Mutating a minibinder against a Cthe-2314-like HEPN domain

The site on this target, a Cthe-2314-like HEPN domain-containing protein from Flavobacteriaceae, mixes nonpolar side chains with charged and polar groups across helices and loops. A binder has to cover the greasy surface while compensating any polar group that it shields from water. The candidate here is a three-helix minibinder of 76 residues. Structures and outcomes alike are computed rather than measured, with each effect drawn from a comparison of predicted interfaces.

Target sequence: MPYNKIVPPKYNETNAVLNSYFYFDQAIISTLDFALEDLTDLYNLSIEPIIKKDEFLTEQARKHPIPMDIETDEDYRLMRINQGISEQGSKINSMASFLNQVTAIYLWVIVEQTENKLINLIENTLQGNDKHNGFTDWKRRKKYFKALNVKVEGFKAYFDVLELQKFNNKAKHLGKVDKELANIKTFKGKENIPLEHVTVPIEKYLNQSYYYILELFNQVAKEIFPKKNEL

Starting binder sequence: GRSRKERKFIDALVLVAFYLYQIPFPRGFDSEIYEFAQEAAQLARNYRGSGEVSDEDLEKLREIKAAVRELLERAR

The predicted pose of the binder on its target:
Amino acid sequence: MPYNKIVPPKYNETNAVLNSYFYFDQAIISTLDFALEDLTDLYNLSIEPIIKKDEFLTEQARKHPIPMDIETDEDYRLMRINQGISEQGSKINSMASFLNQVTAIYLWVIVEQTENKLINLIENTLQGNDKHNGFTDWKRRKKYFKALNVKVEGFKAYFDVLELQKFNNKAKHLGKVDKELANIKTFKGKENIPLEHVTVPIEKYLNQSYYYILELFNQVAKEIFPKKNEL
Amino acid sequence: GRSRKERKFIDALVLVAFYLYQIPFPRGFDSEIYEFAQEAAQLARNYRGSGEVSDEDLEKLREIKAAVRELLERAR
Repeated sequence: MPYNKIVPPKYNETNAVLNSYFYFDQAIISTLDFALEDLTDLYNLSIEPIIKKDEFLTEQARKHPIPMDIETDEDYRLMRINQGISEQGSKINSMASFLNQVTAIYLWVIVEQTENKLINLIENTLQGNDKHNGFTDWKRRKKYFKALNVKVEGFKAYFDVLELQKFNNKAKHLGKVDKELANIKTFKGKENIPLEHVTVPIEKYLNQSYYYILELFNQVAKEIFPKKNEL
Repeated sequence: GRSRKERKFIDALVLVAFYLYQIPFPRGFDSEIYEFAQEAAQLARNYRGSGEVSDEDLEKLREIKAAVRELLERAR
């Protein structure tokens, strides 16, 4: 099936792991959980009618095969039917591509906002700086965490989140696979192909973004609250 | 036009387009599908530019049609 629902992470099991007293802001993580759940639910509600239409068009295409040659009145009848099938198929593919791009863009917004909420919590707690507004640039946020001895580049999920960030940027600004994006395995061999014709692993982006943020919170908590009993 | 050869070429272009647009049922487009679309478009541009259909271009288009039909049938 070319169109699929997202299977989200199991929030209950993940929250149980993070419910140690070293996890210092459950409100931010709860907000993240709700945001990702809402994004997943919106995606799945939106893709479901596309999946159903694809199934219908596949059956119609089976019943009305494209003729090998166009000679008889029946061939012309099949051509008219297949024009309709092809137009509707192109439409649902365009809609699915748009849904993937919008979902990836907003998923990146969630990641950025969650990182800044963590930074602002740290600044208010440690520095008394309640006017801190975070950073709009990922490089600056990574530098901030590095100053806390947290190197996000070492996280298991880092390269999937990096891929998301690059795809989000091209979806917003360029609309096609450029050389930078084509260096990533997902887009290898697809340079100059419009993004509307490229399939991305949206489920992986969502799940790896969640795990990236959870690891970030855990590592930061360990650096801020060292020498606690870690059982 | 009126020639039988031109009609067969135009009909083959339409059939290739139908096959290509129906292939989105497989998981996304890939480079192979995009390359077939570009090759077919180039053959259409050759015809539009010269006003004639060469035997070579008609045979190339028939090969593309067969390949794209096979891709679609494999995807169903």

Each step mutates the working design, meaning the best binder so far.

Step 1 changes phenylalanine 29 to methionine, in the binder's loop between helices 1 and 2. The predicted consequence is stronger binding. The starting binder cannot be placed reliably on the target, whereas the variant settles with Met29 against target Ile193 and His197. A flexible nonpolar chain may fit there more easily than a rigid ring, though there are no trustworthy earlier contacts to compare. The mutation is kept.

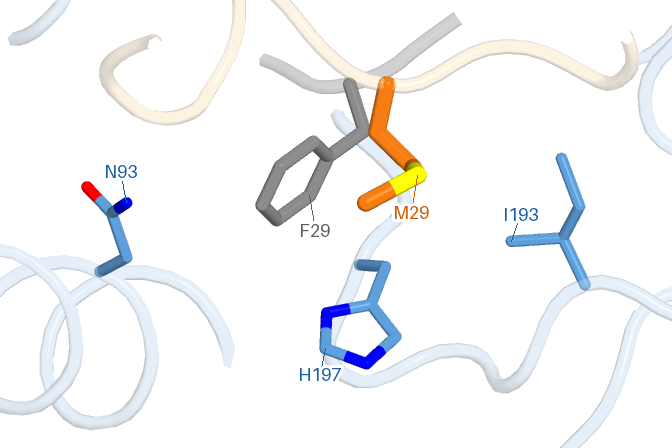
Phenylalanine 29 to methionine, with the old side chain in gray, the new one in orange, and target Asn93, Ile193 and His197 in blue. The close-ups each come from a single predicted structure, whose polar contacts are dashed; the text counts only contacts that most of the models share.

Step 2 changes arginine 74 to alanine in helix 3. With this mutation, the binder is expected to grip the target about as well as before. Neither residue holds a lasting contact with the target, which may be why the charge is dispensable. A backbone hydrogen bond between binder Ser31 and target Gly189 drops out at no evident cost. Arg74 stays.

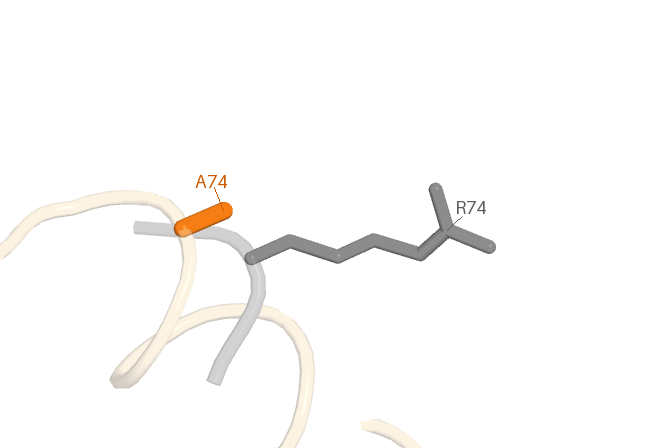
Arginine 74 to alanine, with no target residue near enough to draw.

Step 3 changes tyrosine 34 to aspartate in helix 2. The computed affinity trails that of the working design. Tyr34 rests on target Ile193 and Pro194, and with aspartate the binder no longer has a well-defined placement. A short, charged side chain is probably a poor substitute for a ring on this nonpolar surface. Tyr34 is retained.

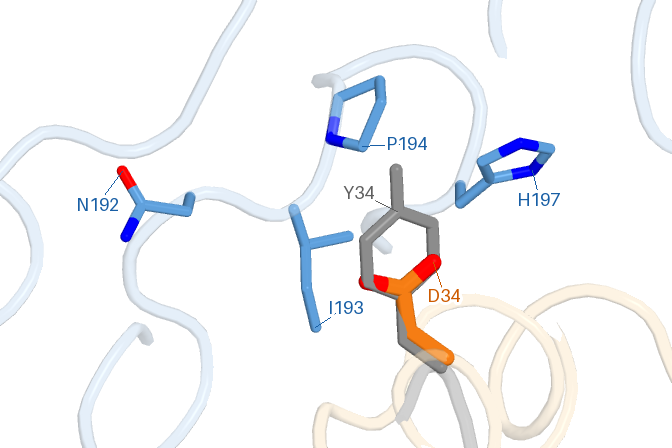
Tyrosine 34 to aspartate, with the variant laid onto the earlier pose beside target Asn192, Ile193, Pro194 and His197.

Step 4 combines alanine 17 to glutamine and phenylalanine 25 to arginine, in helix 1, with glutamate 35 to glycine in helix 2. Against the working design, the advantage in predicted binding goes to the variant. Binder Phe25 lies against target Asn93 and makes a backbone hydrogen bond to target Tyr3. Arg25 instead forms a salt bridge with target Asp54 and a hydrogen bond to target Thr58, partners well suited to its positive guanidinium group.

Binder Gln17 grazes target Ser86, where alanine has no stable contact, and position 35 has no regular partner in either form. The binder also loses hydrogen bonds from Gln22 to target Asn82 and Ser86, and from Ser31 to the backbone of target Lys190. The salt bridge is a plausible source of the gain, but the three effects cannot be separated. All three mutations carry forward.

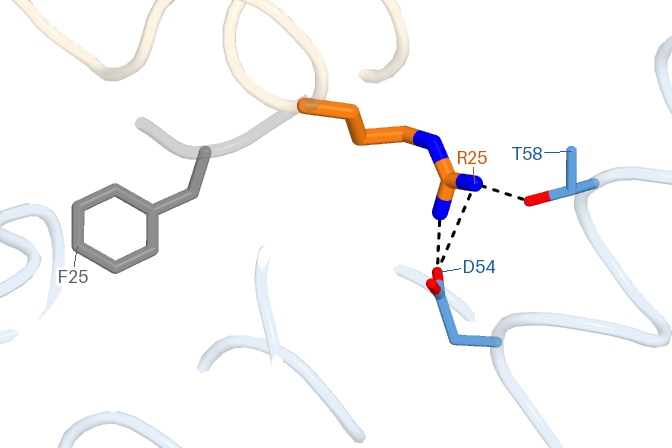
Phenylalanine 25 to arginine, with the old binder laid onto the new pose beside target Asp54 and Thr58.

Step 5 pairs phenylalanine 18 to leucine in helix 1 with alanine 41 to glutamate in helix 2. The binder bearing both is modelled to engage the target more tightly than the working design does. Leu18 meets the same target residues as the phenylalanine, Ile66, Met79, Asn82 and Gln83, while position 41 has no persistent contact either way. Elsewhere, binder Asp11 gains a hydrogen bond to target Tyr76, and binder Val14 and Leu15 settle against target Gln83 and Asp69, respectively. The smaller leucine may let helix 1 seat better, although an indirect effect of Glu41 remains possible. Both are kept.

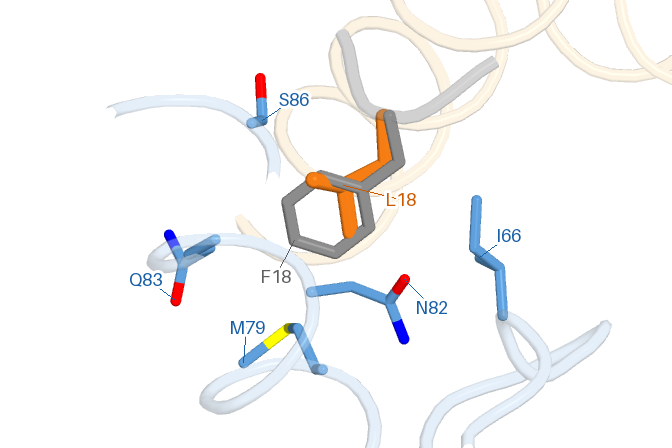
Phenylalanine 18 to leucine, among target Ile66, Met79, Asn82, Gln83 and Ser86.

Step 6 changes leucine 15 to tyrosine in helix 1. Basically, this pushes predicted binding downward. Leu15 sits against target Pro67, Asp69 and Ile70. Tyrosine contacts target Ile66, Pro67, Ile70 and Met79 and adds a hydrogen bond to the Pro67 backbone. However, binder Tyr19 loses its own bond to that backbone, binder Gln22 leaves target Ile66, and the salt bridge from binder Lys65 to target Asp69 breaks. The larger ring seems to gain its contacts at its neighbours' expense. Leu15 stays.

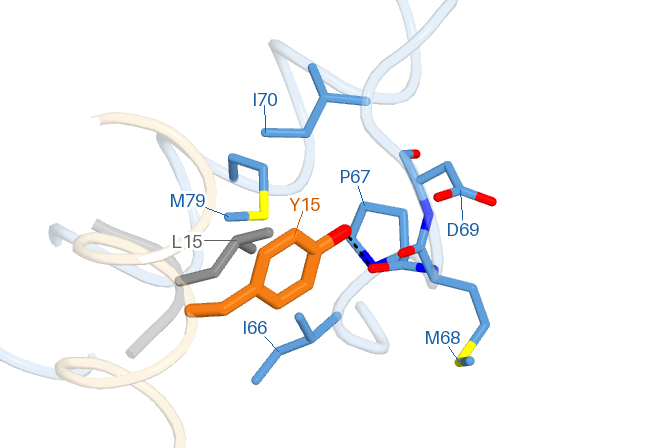
Leucine 15 to tyrosine, with target Ile66, Pro67, Met68, Asp69, Ile70 and Met79.

Step 7 changes serine 31 to asparagine in helix 2. The computed consequence is greatly weakened binding. Ser31 hydrogen-bonds to the backbone of target Gly189 through both its own backbone and its side chain, whereas asparagine only brushes that residue. The binder shifts, losing the Arg25 salt bridge to target Asp54, the Asp11 bond to target Tyr76 and the Leu15 contact with target Asp69. The longer amide probably cannot reproduce serine's close fit against the loop. The mutation is dropped.

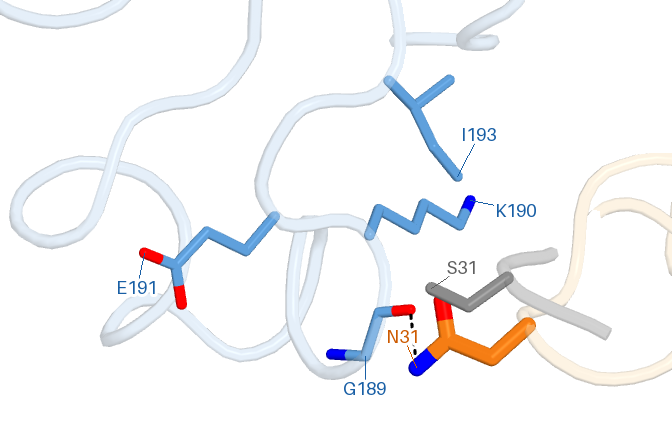
Serine 31 to asparagine, beside target Gly189, Lys190, Glu191 and Ile193.

Step 8 pairs valine 14 to phenylalanine in helix 1 with arginine 69 to glycine in helix 3. With these, the binder is predicted to grip the target far worse. Val14 touches target Met79 and Gln83, but phenylalanine keeps only Met79, and glycine gives up the arginine's packing against target Met68. Binder Leu15 also parts from target Pro67 and Asp69, although binder Gln22 regains a hydrogen bond to target Asn82. Crowding by the ring, the missing arginine contact or a helix loosened by glycine could each contribute. Neither mutation is kept.

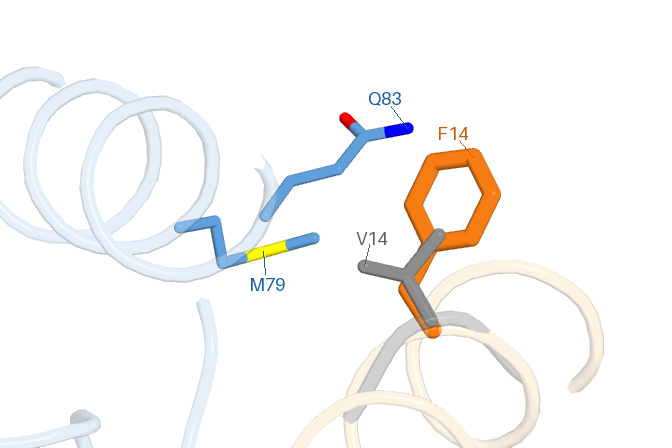
Valine 14 to phenylalanine, next to target Met79 and Gln83.

Step 9 changes proline 24 to alanine in helix 1. The expected affinity exceeds that of the working design. Proline has no lasting target contact, and alanine only skims target Met1. Next door, binder Arg25 gains packing against target Thr58, while binder Leu15 loses its contact with target Asp69. Alanine restores the backbone NH that proline lacks, so a more regular helix may present Arg25 better. Ala24 joins the working design.

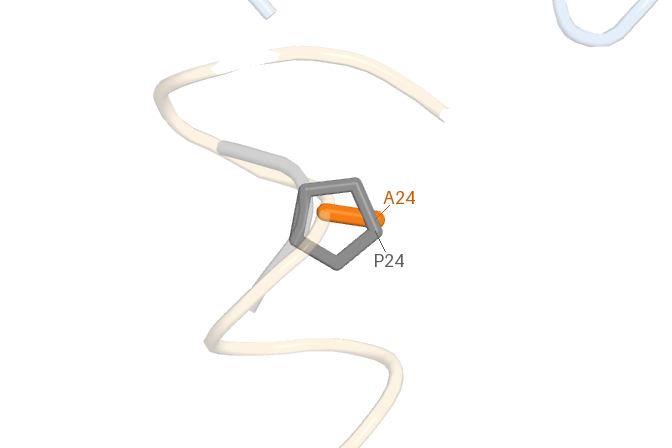
Proline 24 to alanine, with no target residue within drawing range.

Step 10 changes tyrosine 21 to asparagine in helix 1. In modelled binding, the variant and the working design tie. The ring's packing against target Ser86 and Gly89 gives way to a hydrogen bond to Ser86. Binder Leu15 and Arg25 pick up target Asp69 and Leu57, respectively, and binder Met29 gains a backbone hydrogen bond with target His197. Meanwhile, binder Asp11 lets go of target Tyr76, and Arg25 loses its packing against target Thr58. These exchanges appear to cancel, and Tyr21 stays.

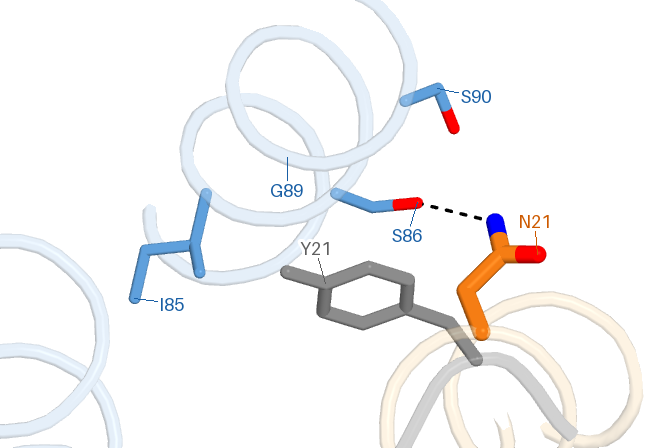
Tyrosine 21 to asparagine, with target Ile85, Ser86, Gly89 and Ser90.

Step 11 changes arginine 7 to lysine in helix 1. This binder is predicted to engage the target about as tightly as the working design does. A glancing contact with target Tyr76 becomes a hydrogen bond, but binder Asp11 no longer leans on that tyrosine, perhaps offsetting any benefit. The lysine is not adopted.

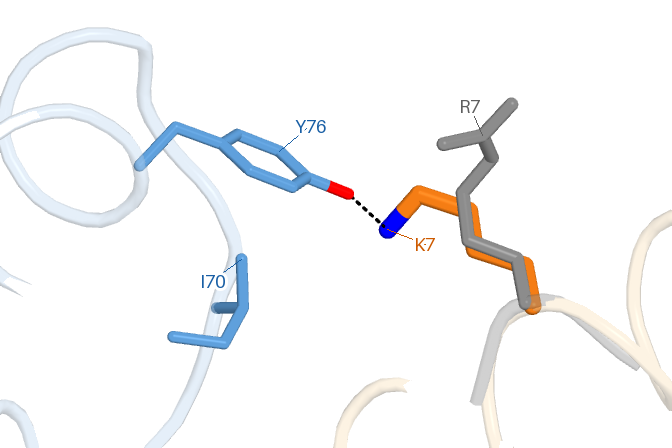
Arginine 7 to lysine, near target Ile70 and Tyr76.

Step 12 combines arginine 7 to glutamine with proline 26 to leucine, both in helix 1. Together they push computed binding upward. Binder Arg7 and Pro26 make only faint contact with target Tyr76 and Pro2, respectively, and neither replacement has a consistent partner, so the contacts do not explain the gain. Removing a helical proline may help the fold, but neither mutation is tested alone. Both carry forward.

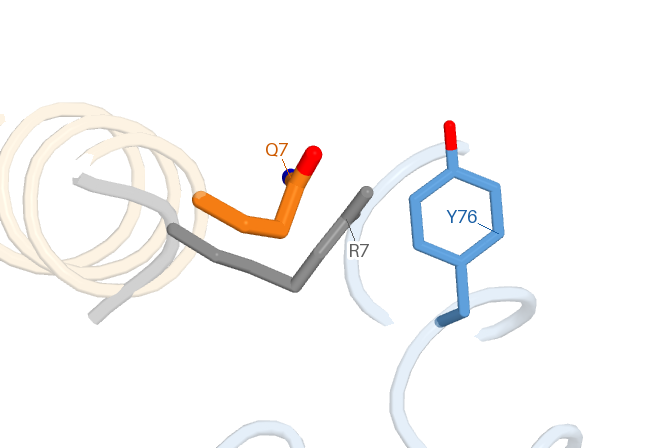
Arginine 7 to glutamine, near target Tyr76.

Step 13 pairs valine 14 to threonine in helix 1 with alanine 66 to glutamine in helix 3. The predicted consequence is essentially preserved binding. Threonine, branched like valine and similar in size, keeps the contacts with target Met79 and Gln83, which suggests that shape matters more here than a fully nonpolar surface. Binder position 66 has no settled contact before or after. The working design is unchanged.

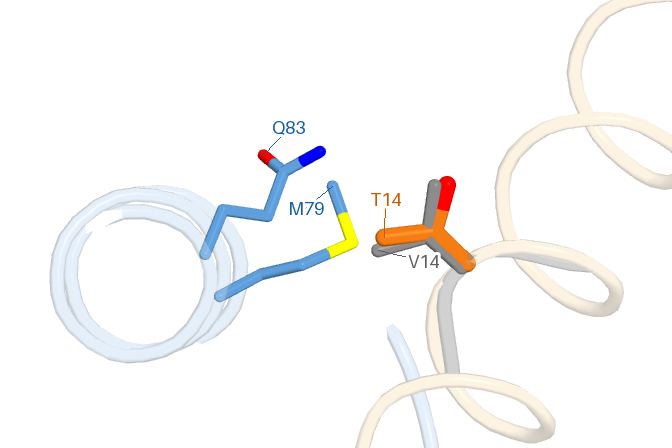
Valine 14 to threonine, next to target Met79 and Gln83.

Step 14 changes aspartate 30 to serine in the loop after helix 1. With serine, the modelled grip is about the same. Aspartate lightly touches target Gly189, Lys190 and Ile193, and serine stays just within reach of Gly189 and Ile193. The negative charge apparently adds little, despite the nearby lysine. Asp30 remains.

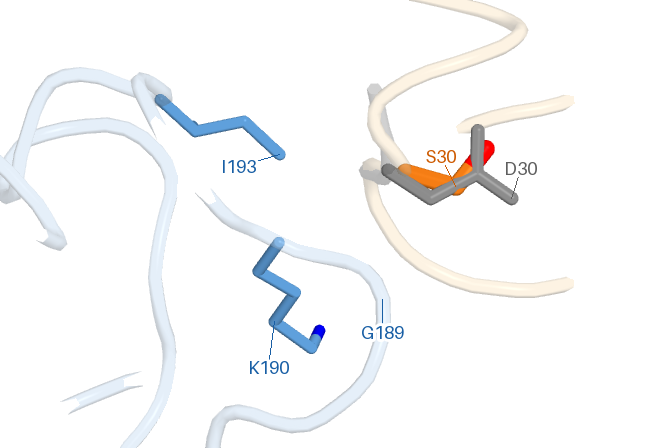
Aspartate 30 to serine, beside target Gly189, Lys190 and Ile193.

Step 15 combines isoleucine 33 to leucine with alanine 37 to leucine, both in helix 2. The predicted affinity roughly equals that of the working design. Neither position engages the target steadily in either version, so these nonpolar swaps probably leave the interface alone. They are not carried forward.

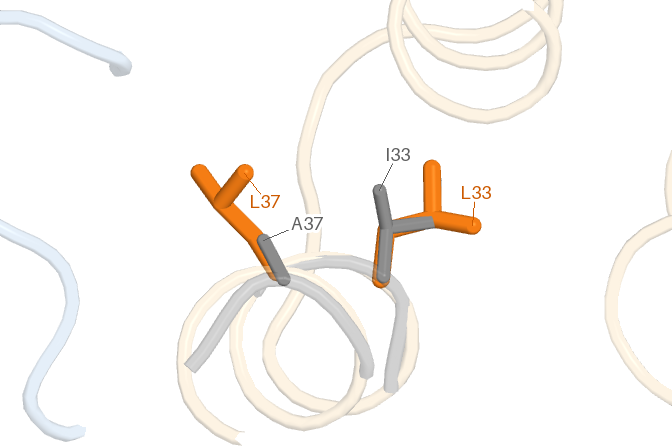
Isoleucine 33 to leucine and alanine 37 to leucine, with no target residue close enough to show.

The best design overall is the one from step 12, which accumulates the mutations of steps 1, 4, 5, 9 and 12. Its predicted binding is far better than that of the starting binder, and its interface is modelled with confidence.

Final binder sequence: GRSRKEQKFIDALVLVQLYLYQIARLRGMDSEIYGFAQEAEQLARNYRGSGEVSDEDLEKLREIKAAVRELLERAR

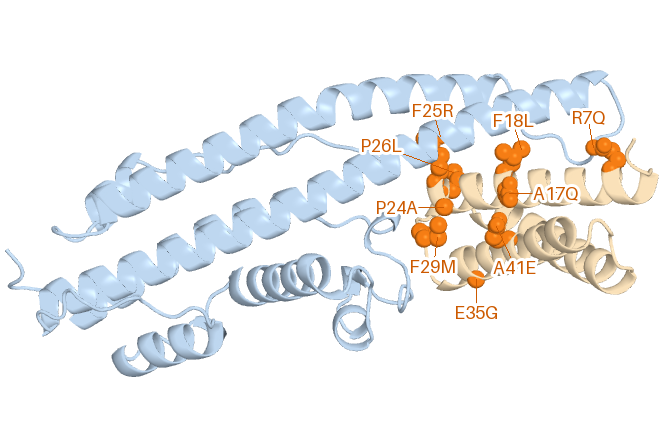
The whole final complex, with the target in pale blue, the binder in pale orange and the side chains that differ from the start as orange spheres.

For this target, the predictions favor modestly sized, mostly nonpolar side chains along helix 1. Binder Val14, Leu15 and Leu18 cover the patch around target Ile66, Pro67, Ile70, Met79 and Gln83, and threonine appears acceptable at position 14. Binder Tyr19 lies against target Ile66 and hydrogen-bonds to the backbone of target Pro67 and Met68. Long, positive side chains complete this region, with binder Arg25 meeting target Asp54 and Thr58, binder Lys65 pairing with target Asp69, and binder Arg69 holding target Met68.

Along the target stretch from Gly189 to His197, the predictions favor a binder with a flexible methionine at 29, a small hydrogen-bonding serine at 31 and an aromatic ring at 34. They disfavor tyrosine at 15, proline at 24, asparagine at 31, aspartate at 34, and phenylalanine at 14 combined with glycine at 69. An added hydrogen bond does not by itself raise predicted affinity, so each new contact should be weighed against what the rest of the binder gives up.